Point mutations in a minibinder directed at a Lysinibacillus TriTu family immunity protein

A tryptophan, accompanied by tyrosines on nearby strands, marks the binding site on the target, a TriTu family immunity protein from Lysinibacillus. A 93-residue minibinder meets this surface with its β-sheet, its first helix and the loop that follows that helix. All structures and binding outcomes described here come from computation, and none has been measured.

Target sequence: MQESENILKDFEEWFVTVGKSSLKSPSAFDIEHILRPNGNHYYCLKIDFESNNSIARLTLWGEKSVYLEAIDLKNDKNFINENYFFSDLKELINKVLQFIKQLNDKDKMRKQSSLK

Starting binder sequence: MSRRERLSKISEESFSTFDDADEALDFIAEIDEEVAEELREALEGLTPPLDITAMRTGGVIHVAVEDENDRVVTVQMQLEGDKVVDHRITVLQ

Modelled complex:
Amino acid sequence: MQESENILKDFEEWFVTVGKSSLKSPSAFDIEHILRPNGNHYYCLKIDFESNNSIARLTLWGEKSVYLEAIDLKNDKNFINENYFFSDLKELINKVLQFIKQLNDKDKMRKQSSLK
Amino acid sequence: MSRRERLSKISEESFSTFDDADEALDFIAEIDEEVAEELREALEGLTPPLDITAMRTGGVIHVAVEDENDRVVTVQMQLEGDKVVDHRITVLQ
């Protein structure tokens, strides 16, 4: 139980101090801690992401599972829908950085410029 | 469109609680009887009263069962349509 809480706390600390800087402007996020009904432990960590062209969610559980989802706001289609079990924080961070890159790439693929 | 309206395009997570293990097992059995039997076996060591929460988010259903001694058993099911395509039961100490 305490090891499972450590992964949620360690990941949040990494995200707030390091990982969030990988998001390109103008992206926003919101972190929610979901507790168990008896209040003793975290049930999961949820991070919602919003950009001009996508919305996304990361859900992280203490038994080392992460669920990643993203929806393209132009066509309302899900373009990321992935559930992973991971072994340690390093593996989780790598998957989350790949997720963030996919979100950033989605915004880059949306061109608004006119022909010159 | 407000932030709340844009975020609603992601499947809203939903939560349920159960009064006892039999209710939770019935819920799981409606989805996949074999997963329910695996969970039943994992729950045999827990001491009532149980605190049981289920979360559905997108194609994932997660159920956590905690007993009075802070022992926890979880089941996670990954769904494609109405079928379980992967699951894991975890016993936490």

Each mutant is made from the current lead, initially the starting design, and compared with it. Mutations always refer to the binder.

H62R replaces a histidine on the third strand that hydrogen-bonds to target Tyr43 and Glu63 and rests against Trp61. This form is predicted to perform far worse than the current lead and is discarded. The arginine mutant cannot be placed reliably on the target, so its contacts are unknown. A long, charged side chain may fit poorly where the compact ring sat.

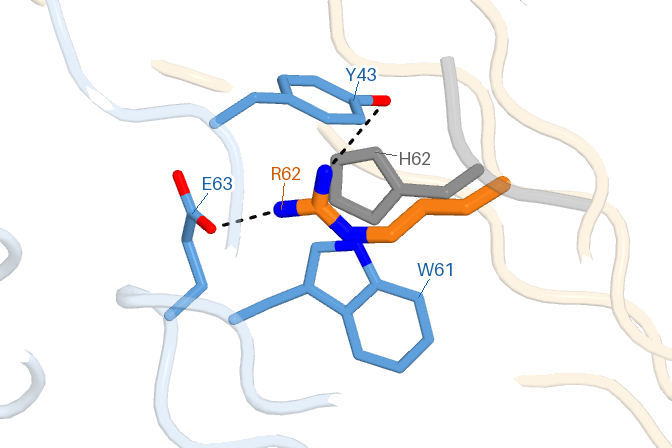
Close-up of H62R with target Tyr43, Trp61 and Glu63, showing the old side chain in gray, the new one in orange and target residues in blue. Here and below, any dashes link polar atoms that lie close in one sampled model; some don't hold up in repeat predictions, and the text doesn't count them.

R88E reverses the charge of a fifth-strand residue lying against target Phe85. Predicted binding is maintained, and the lead keeps Arg88. Glutamate also reaches Phe85, suggesting that this contact depends little on charge.

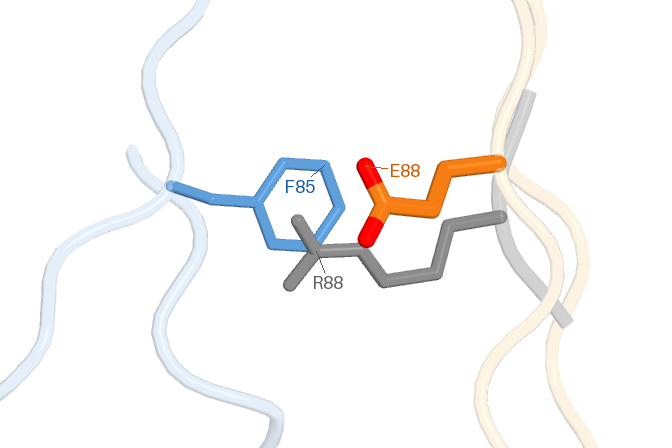
Close-up of R88E with target Phe85.

L7M changes a first-helix leucine that contacts target Asp48. The computed binding outlook improves, and the mutant becomes the current lead. Methionine retains the Asp48 contact and adds target Ile55, probably because its longer, flexible chain can extend to that nonpolar surface.

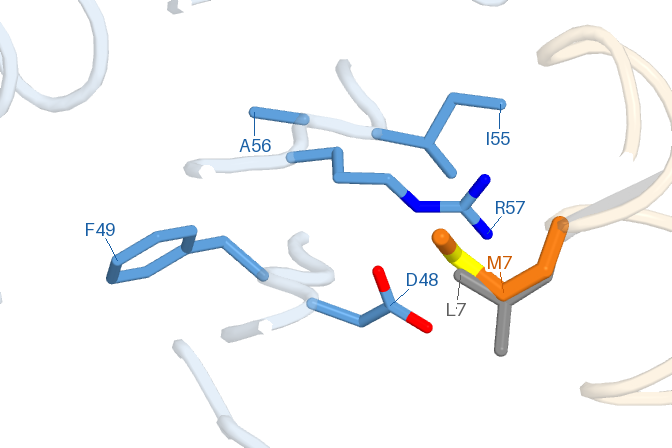
Close-up of L7M with target Asp48, Phe49, Ile55, Ala56 and Arg57.

I52T alters a second-strand isoleucine that only grazes target Arg36. The mutation is expected to weaken binding and is not kept. Threonine skims target Arg36 and Pro37, while binder Glu66 gains packing against Arg36. These contacts do not explain the loss, although isoleucine may help support the binder's own fold.

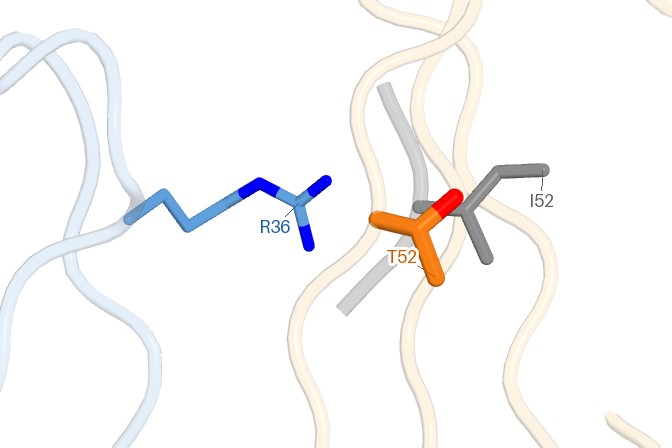
Close-up of I52T with target Arg36.

H62M substitutes methionine for the histidine set among target Tyr43, Trp61 and Glu63. With this change the modelled binder holds the target more loosely, so His62 stays. Methionine touches the same residues but makes none of the hydrogen bonds, and several contacts shift elsewhere. Taken with H62R, this suggests that the site favors histidine's combination of a compact ring and well-placed polar atoms.

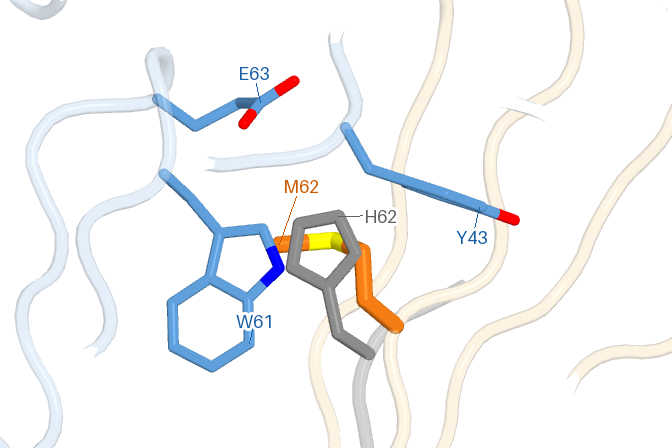
Close-up of H62M with target Tyr43, Trp61 and Glu63.

L92I modifies a fifth-strand leucine in marginal contact with target Ser4 and Glu63. The prediction is equivalent to that for the current lead, which is retained. Isoleucine picks up a contact with target Met1, but the chain terminus is probably too mobile to contribute much.

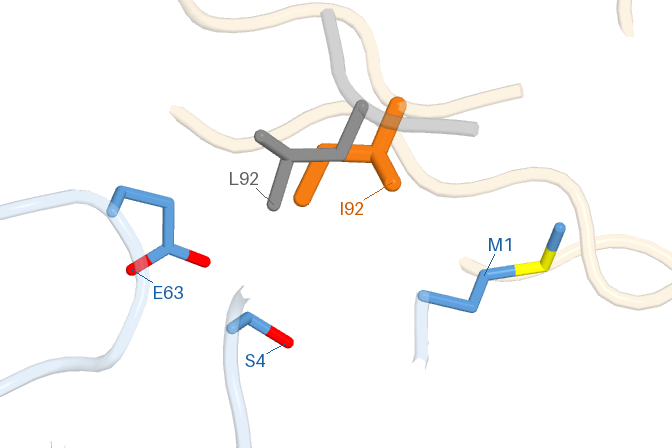
Close-up of L92I with target Met1, Ser4 and Glu63.

L92T puts a smaller, polar residue in place of the same leucine near target Ser4 and Glu63. This form is predicted to perform on a par with the current lead and is not adopted. Threonine has no persistent contact with the target, and a few interactions lapse elsewhere, including the hydrogen bond from binder Thr74 to target Glu63. Both substitutions point to position 92 being peripheral.

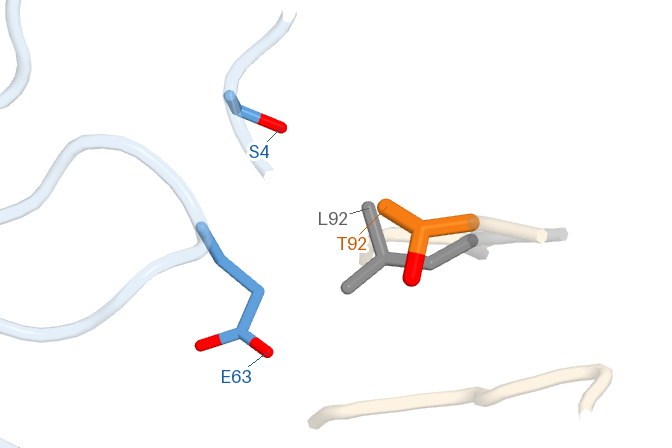
Close-up of L92T with target Ser4 and Glu63.

D51Q neutralizes a second-strand aspartate that forms a salt bridge and a backbone hydrogen bond with target Arg36 and also hydrogen-bonds to Asn38. Binding is expected to be maintained, and the lead is unchanged. Glutamine gives up these polar interactions and simply leans on Asn38. They may be worth little in net terms because water competes for the same groups.

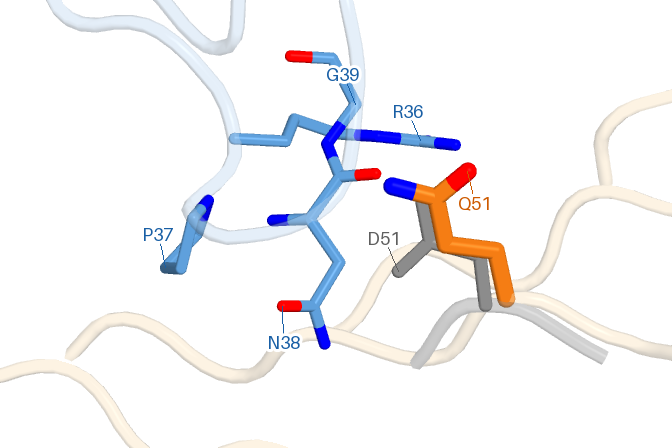
Close-up of D51Q with target Arg36, Pro37, Asn38 and Gly39.

V60R exchanges a third-strand valine seated against target Trp61, Tyr67 and Asn83 for arginine. The predicted outlook is strongly negative, and Val60 is kept. Arginine hydrogen-bonds to target Ser65 and Asn83 but loses Tyr67, while binder Gln76 loses its Trp61 contact and its hydrogen bond to Asn83. The large, charged group appears to crowd its neighbor and take over its partners, at a cost the new bonds do not repay.

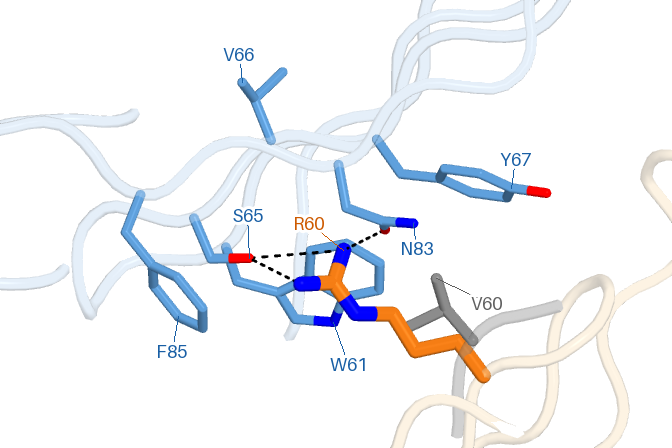
Close-up of V60R with target Trp61, Ser65, Tyr67, Asn83 and Phe85.

M55I replaces a second-strand methionine that spans target Tyr43, Cys44 and Trp61. There is reason to expect much weaker binding, and the mutation is dropped. Isoleucine reaches only Trp61. In addition, binder Thr57 and Val60 lose contact with that tryptophan, and binder His62 loses a hydrogen bond to target Tyr43. The shorter, β-branched side chain probably cannot fill the same space and unsettles the surrounding interface.

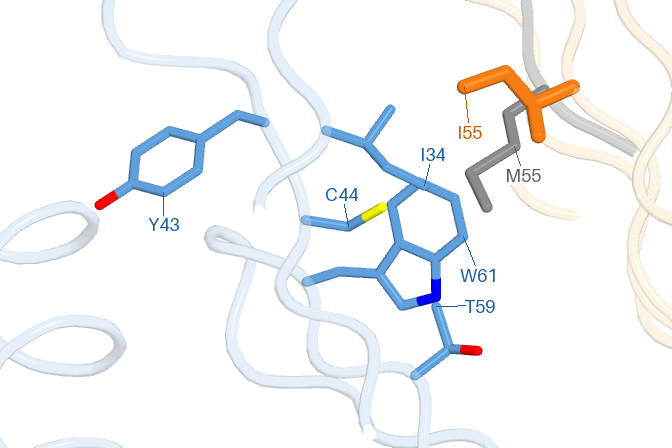
Close-up of M55I with target Ile34, Tyr43, Cys44, Thr59 and Trp61.

G58L adds a side chain to a loop glycine that lightly brushes target Tyr67. Once leucine is in place, the binder is predicted to bind more loosely, so Gly58 remains. Leucine makes no better contact with Tyr67, and binder Thr57 comes away from target Trp61, among other changes. The turn may need a backbone conformation that glycine adopts more easily.

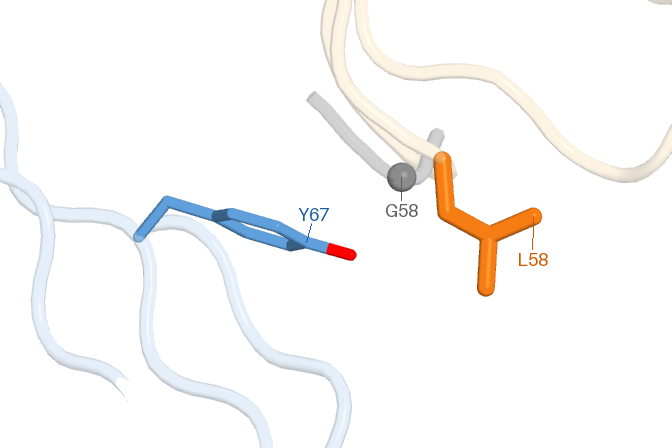
Close-up of G58L with target Tyr67.

D86Q changes a fifth-strand aspartate that has no lasting contact with the target. The computed comparison favors the mutant, which becomes the current lead and now carries L7M/D86Q. Glutamine hydrogen-bonds to the backbone of target Asn83 and lies against Phe85. Binder Arg88 gains hydrogen bonds to the backbone of target Glu63 and Lys64, although binder Gln76 loses its Phe85 contact. The likely advantage is that glutamine reaches farther than aspartate and can donate a hydrogen bond.

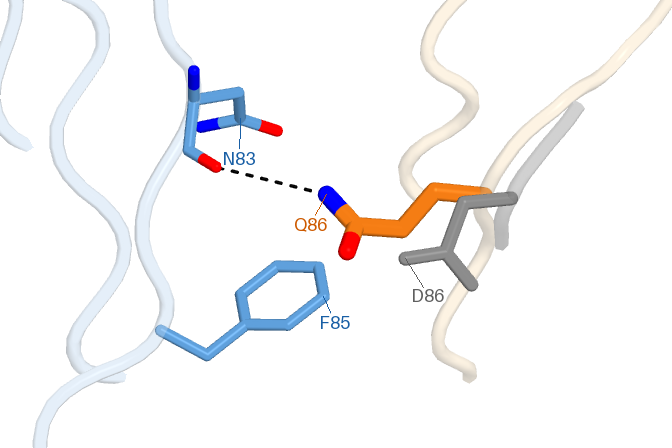
Close-up of D86Q with target Asn83 and Phe85.

Q76N shortens a fourth-strand glutamine that touches target Trp61 and hydrogen-bonds to Ser65 and Asn83. This form is predicted to perform far better and is carried forward, making the current lead L7M/Q76N/D86Q. Asparagine preserves the hydrogen bonds and contacts Phe85 in place of Trp61. Farther off, binder Phe15 meets target Pro37 and binder Ala64 gains a backbone hydrogen bond with target Arg36, while binder Thr57 loses target Tyr67 and binder Thr74 its hydrogen bond to target Glu63. The shorter amide may let the sheet settle more snugly, though the contacts only partly explain so large a gain.

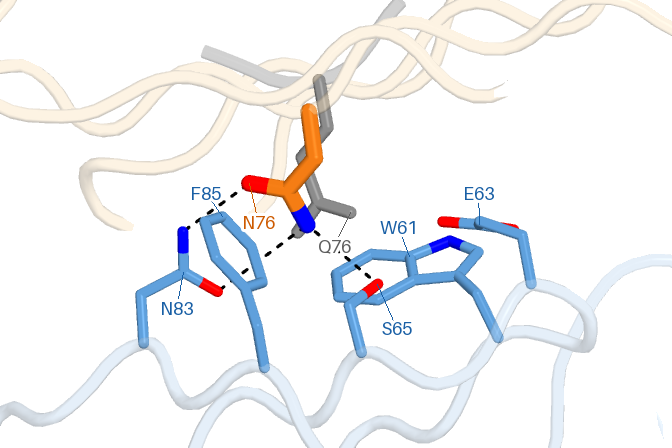
Close-up of Q76N with target Trp61, Glu63, Ser65, Asn83 and Phe85.

R3T removes a first-helix arginine that forms a salt bridge with target Glu50. Modelled binding is maintained, and Arg3 is left in place. Threonine still touches Glu50 and hydrogen-bonds to it, which plausibly compensates for the ion pair.

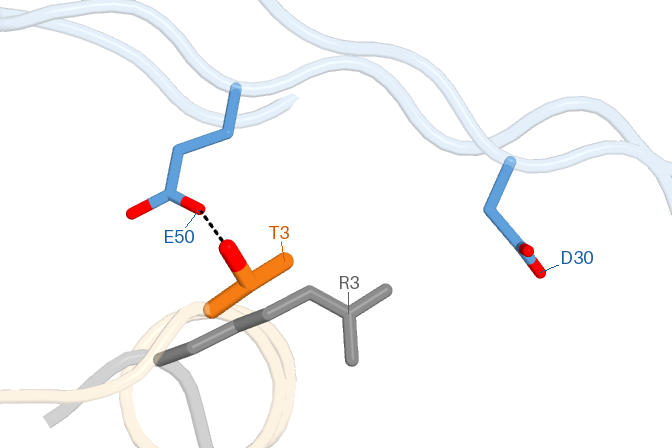
Close-up of R3T with target Asp30 and Glu50.

R6F places an aromatic ring one turn farther along the helix, where arginine also pairs with target Glu50. The predicted outlook is neutral, and the lead stays as it is. Phenylalanine settles against target Asp48 and Ile55, but binder Arg3 loses Glu50 and binder Met7 loses Asp48. The gains and losses seem to cancel.

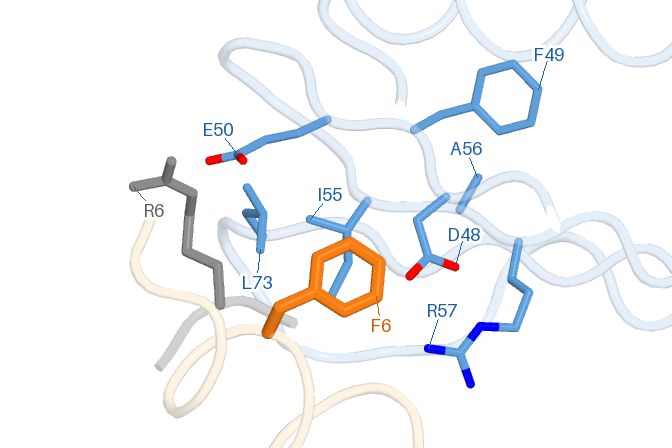
Close-up of R6F with target Asp48, Glu50, Ile55 and Leu73.

F15L reduces the size of a first-strand residue that contacts target Ile34, Pro37 and Tyr43. Binding is expected to be neither stronger nor weaker, and Phe15 is retained. Leucine loses Tyr43 but keeps Ile34 and Pro37, so nonpolar cover of those residues may be sufficient.

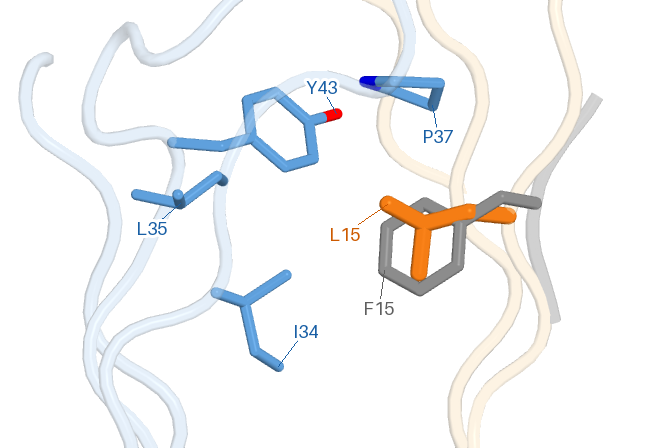
Close-up of F15L with target Ile34, Leu35, Pro37 and Tyr43.

N76L swaps the asparagine that hydrogen-bonds to target Ser65 and Asn83 and touches Phe85 for a nonpolar residue of similar shape. With leucine installed, the binder is predicted to bind far more loosely, and the mutation is rejected. Leucine contacts target Trp61 and Phe85 but cannot form the hydrogen bonds, and binder Gln86 also loses its bond to the Asn83 backbone. Glutamine, asparagine and leucine together suggest that this position benefits from both an amide and a short reach.

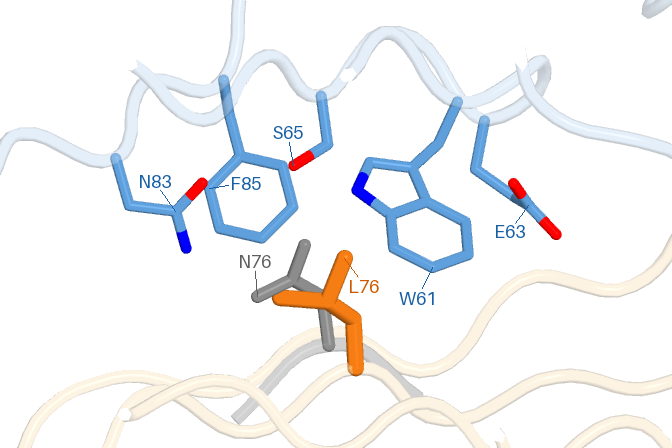
Close-up of N76L with target Trp61, Glu63, Ser65, Asn83 and Phe85.

The best design overall is L7M/Q76N/D86Q. It is predicted to bind far better than the starting design, and its interface is modelled with confidence.

Final binder sequence: MSRRERMSKISEESFSTFDDADEALDFIAEIDEEVAEELREALEGLTPPLDITAMRTGGVIHVAVEDENDRVVTVNMQLEGDKVVQHRITVLQ

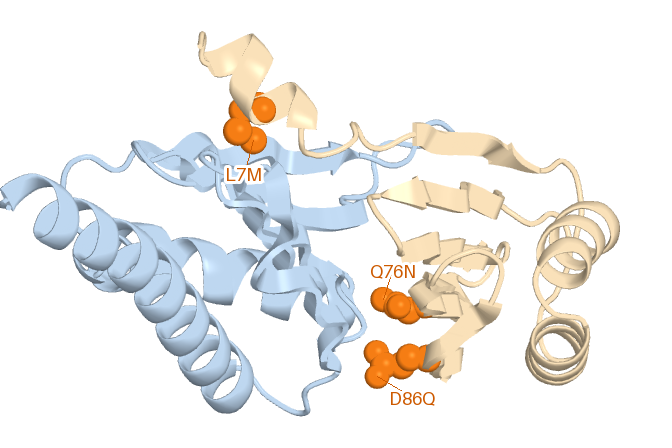
The final complex, with the target in pale blue, the binder in pale orange and the side chains changed by L7M/Q76N/D86Q as orange spheres.

The predictions favor a binder whose sheet fits closely over target Tyr43, Trp61 and Tyr67, using an unbranched methionine at position 55, a small nonpolar valine at 60 and a hydrogen-bonding histidine at 62. Beside this aromatic patch, target Ser65, Asn83 and Phe85 are best served by neutral amides of suitable length, asparagine at binder position 76 and glutamine at 86. On the helix, methionine at 7 is favored, apparently for its reach to target Ile55. Binder positions 3, 6, 15, 51, 88 and 92 tolerate the substitutions tried, and the salt bridges at 3, 6 and 51 each appear replaceable. The predictions argue against arginine at 60 or 62, β-branching at 55, nonpolar replacements at 62 or 76, threonine in place of Ile52, and a bulky residue in place of the loop's Gly58.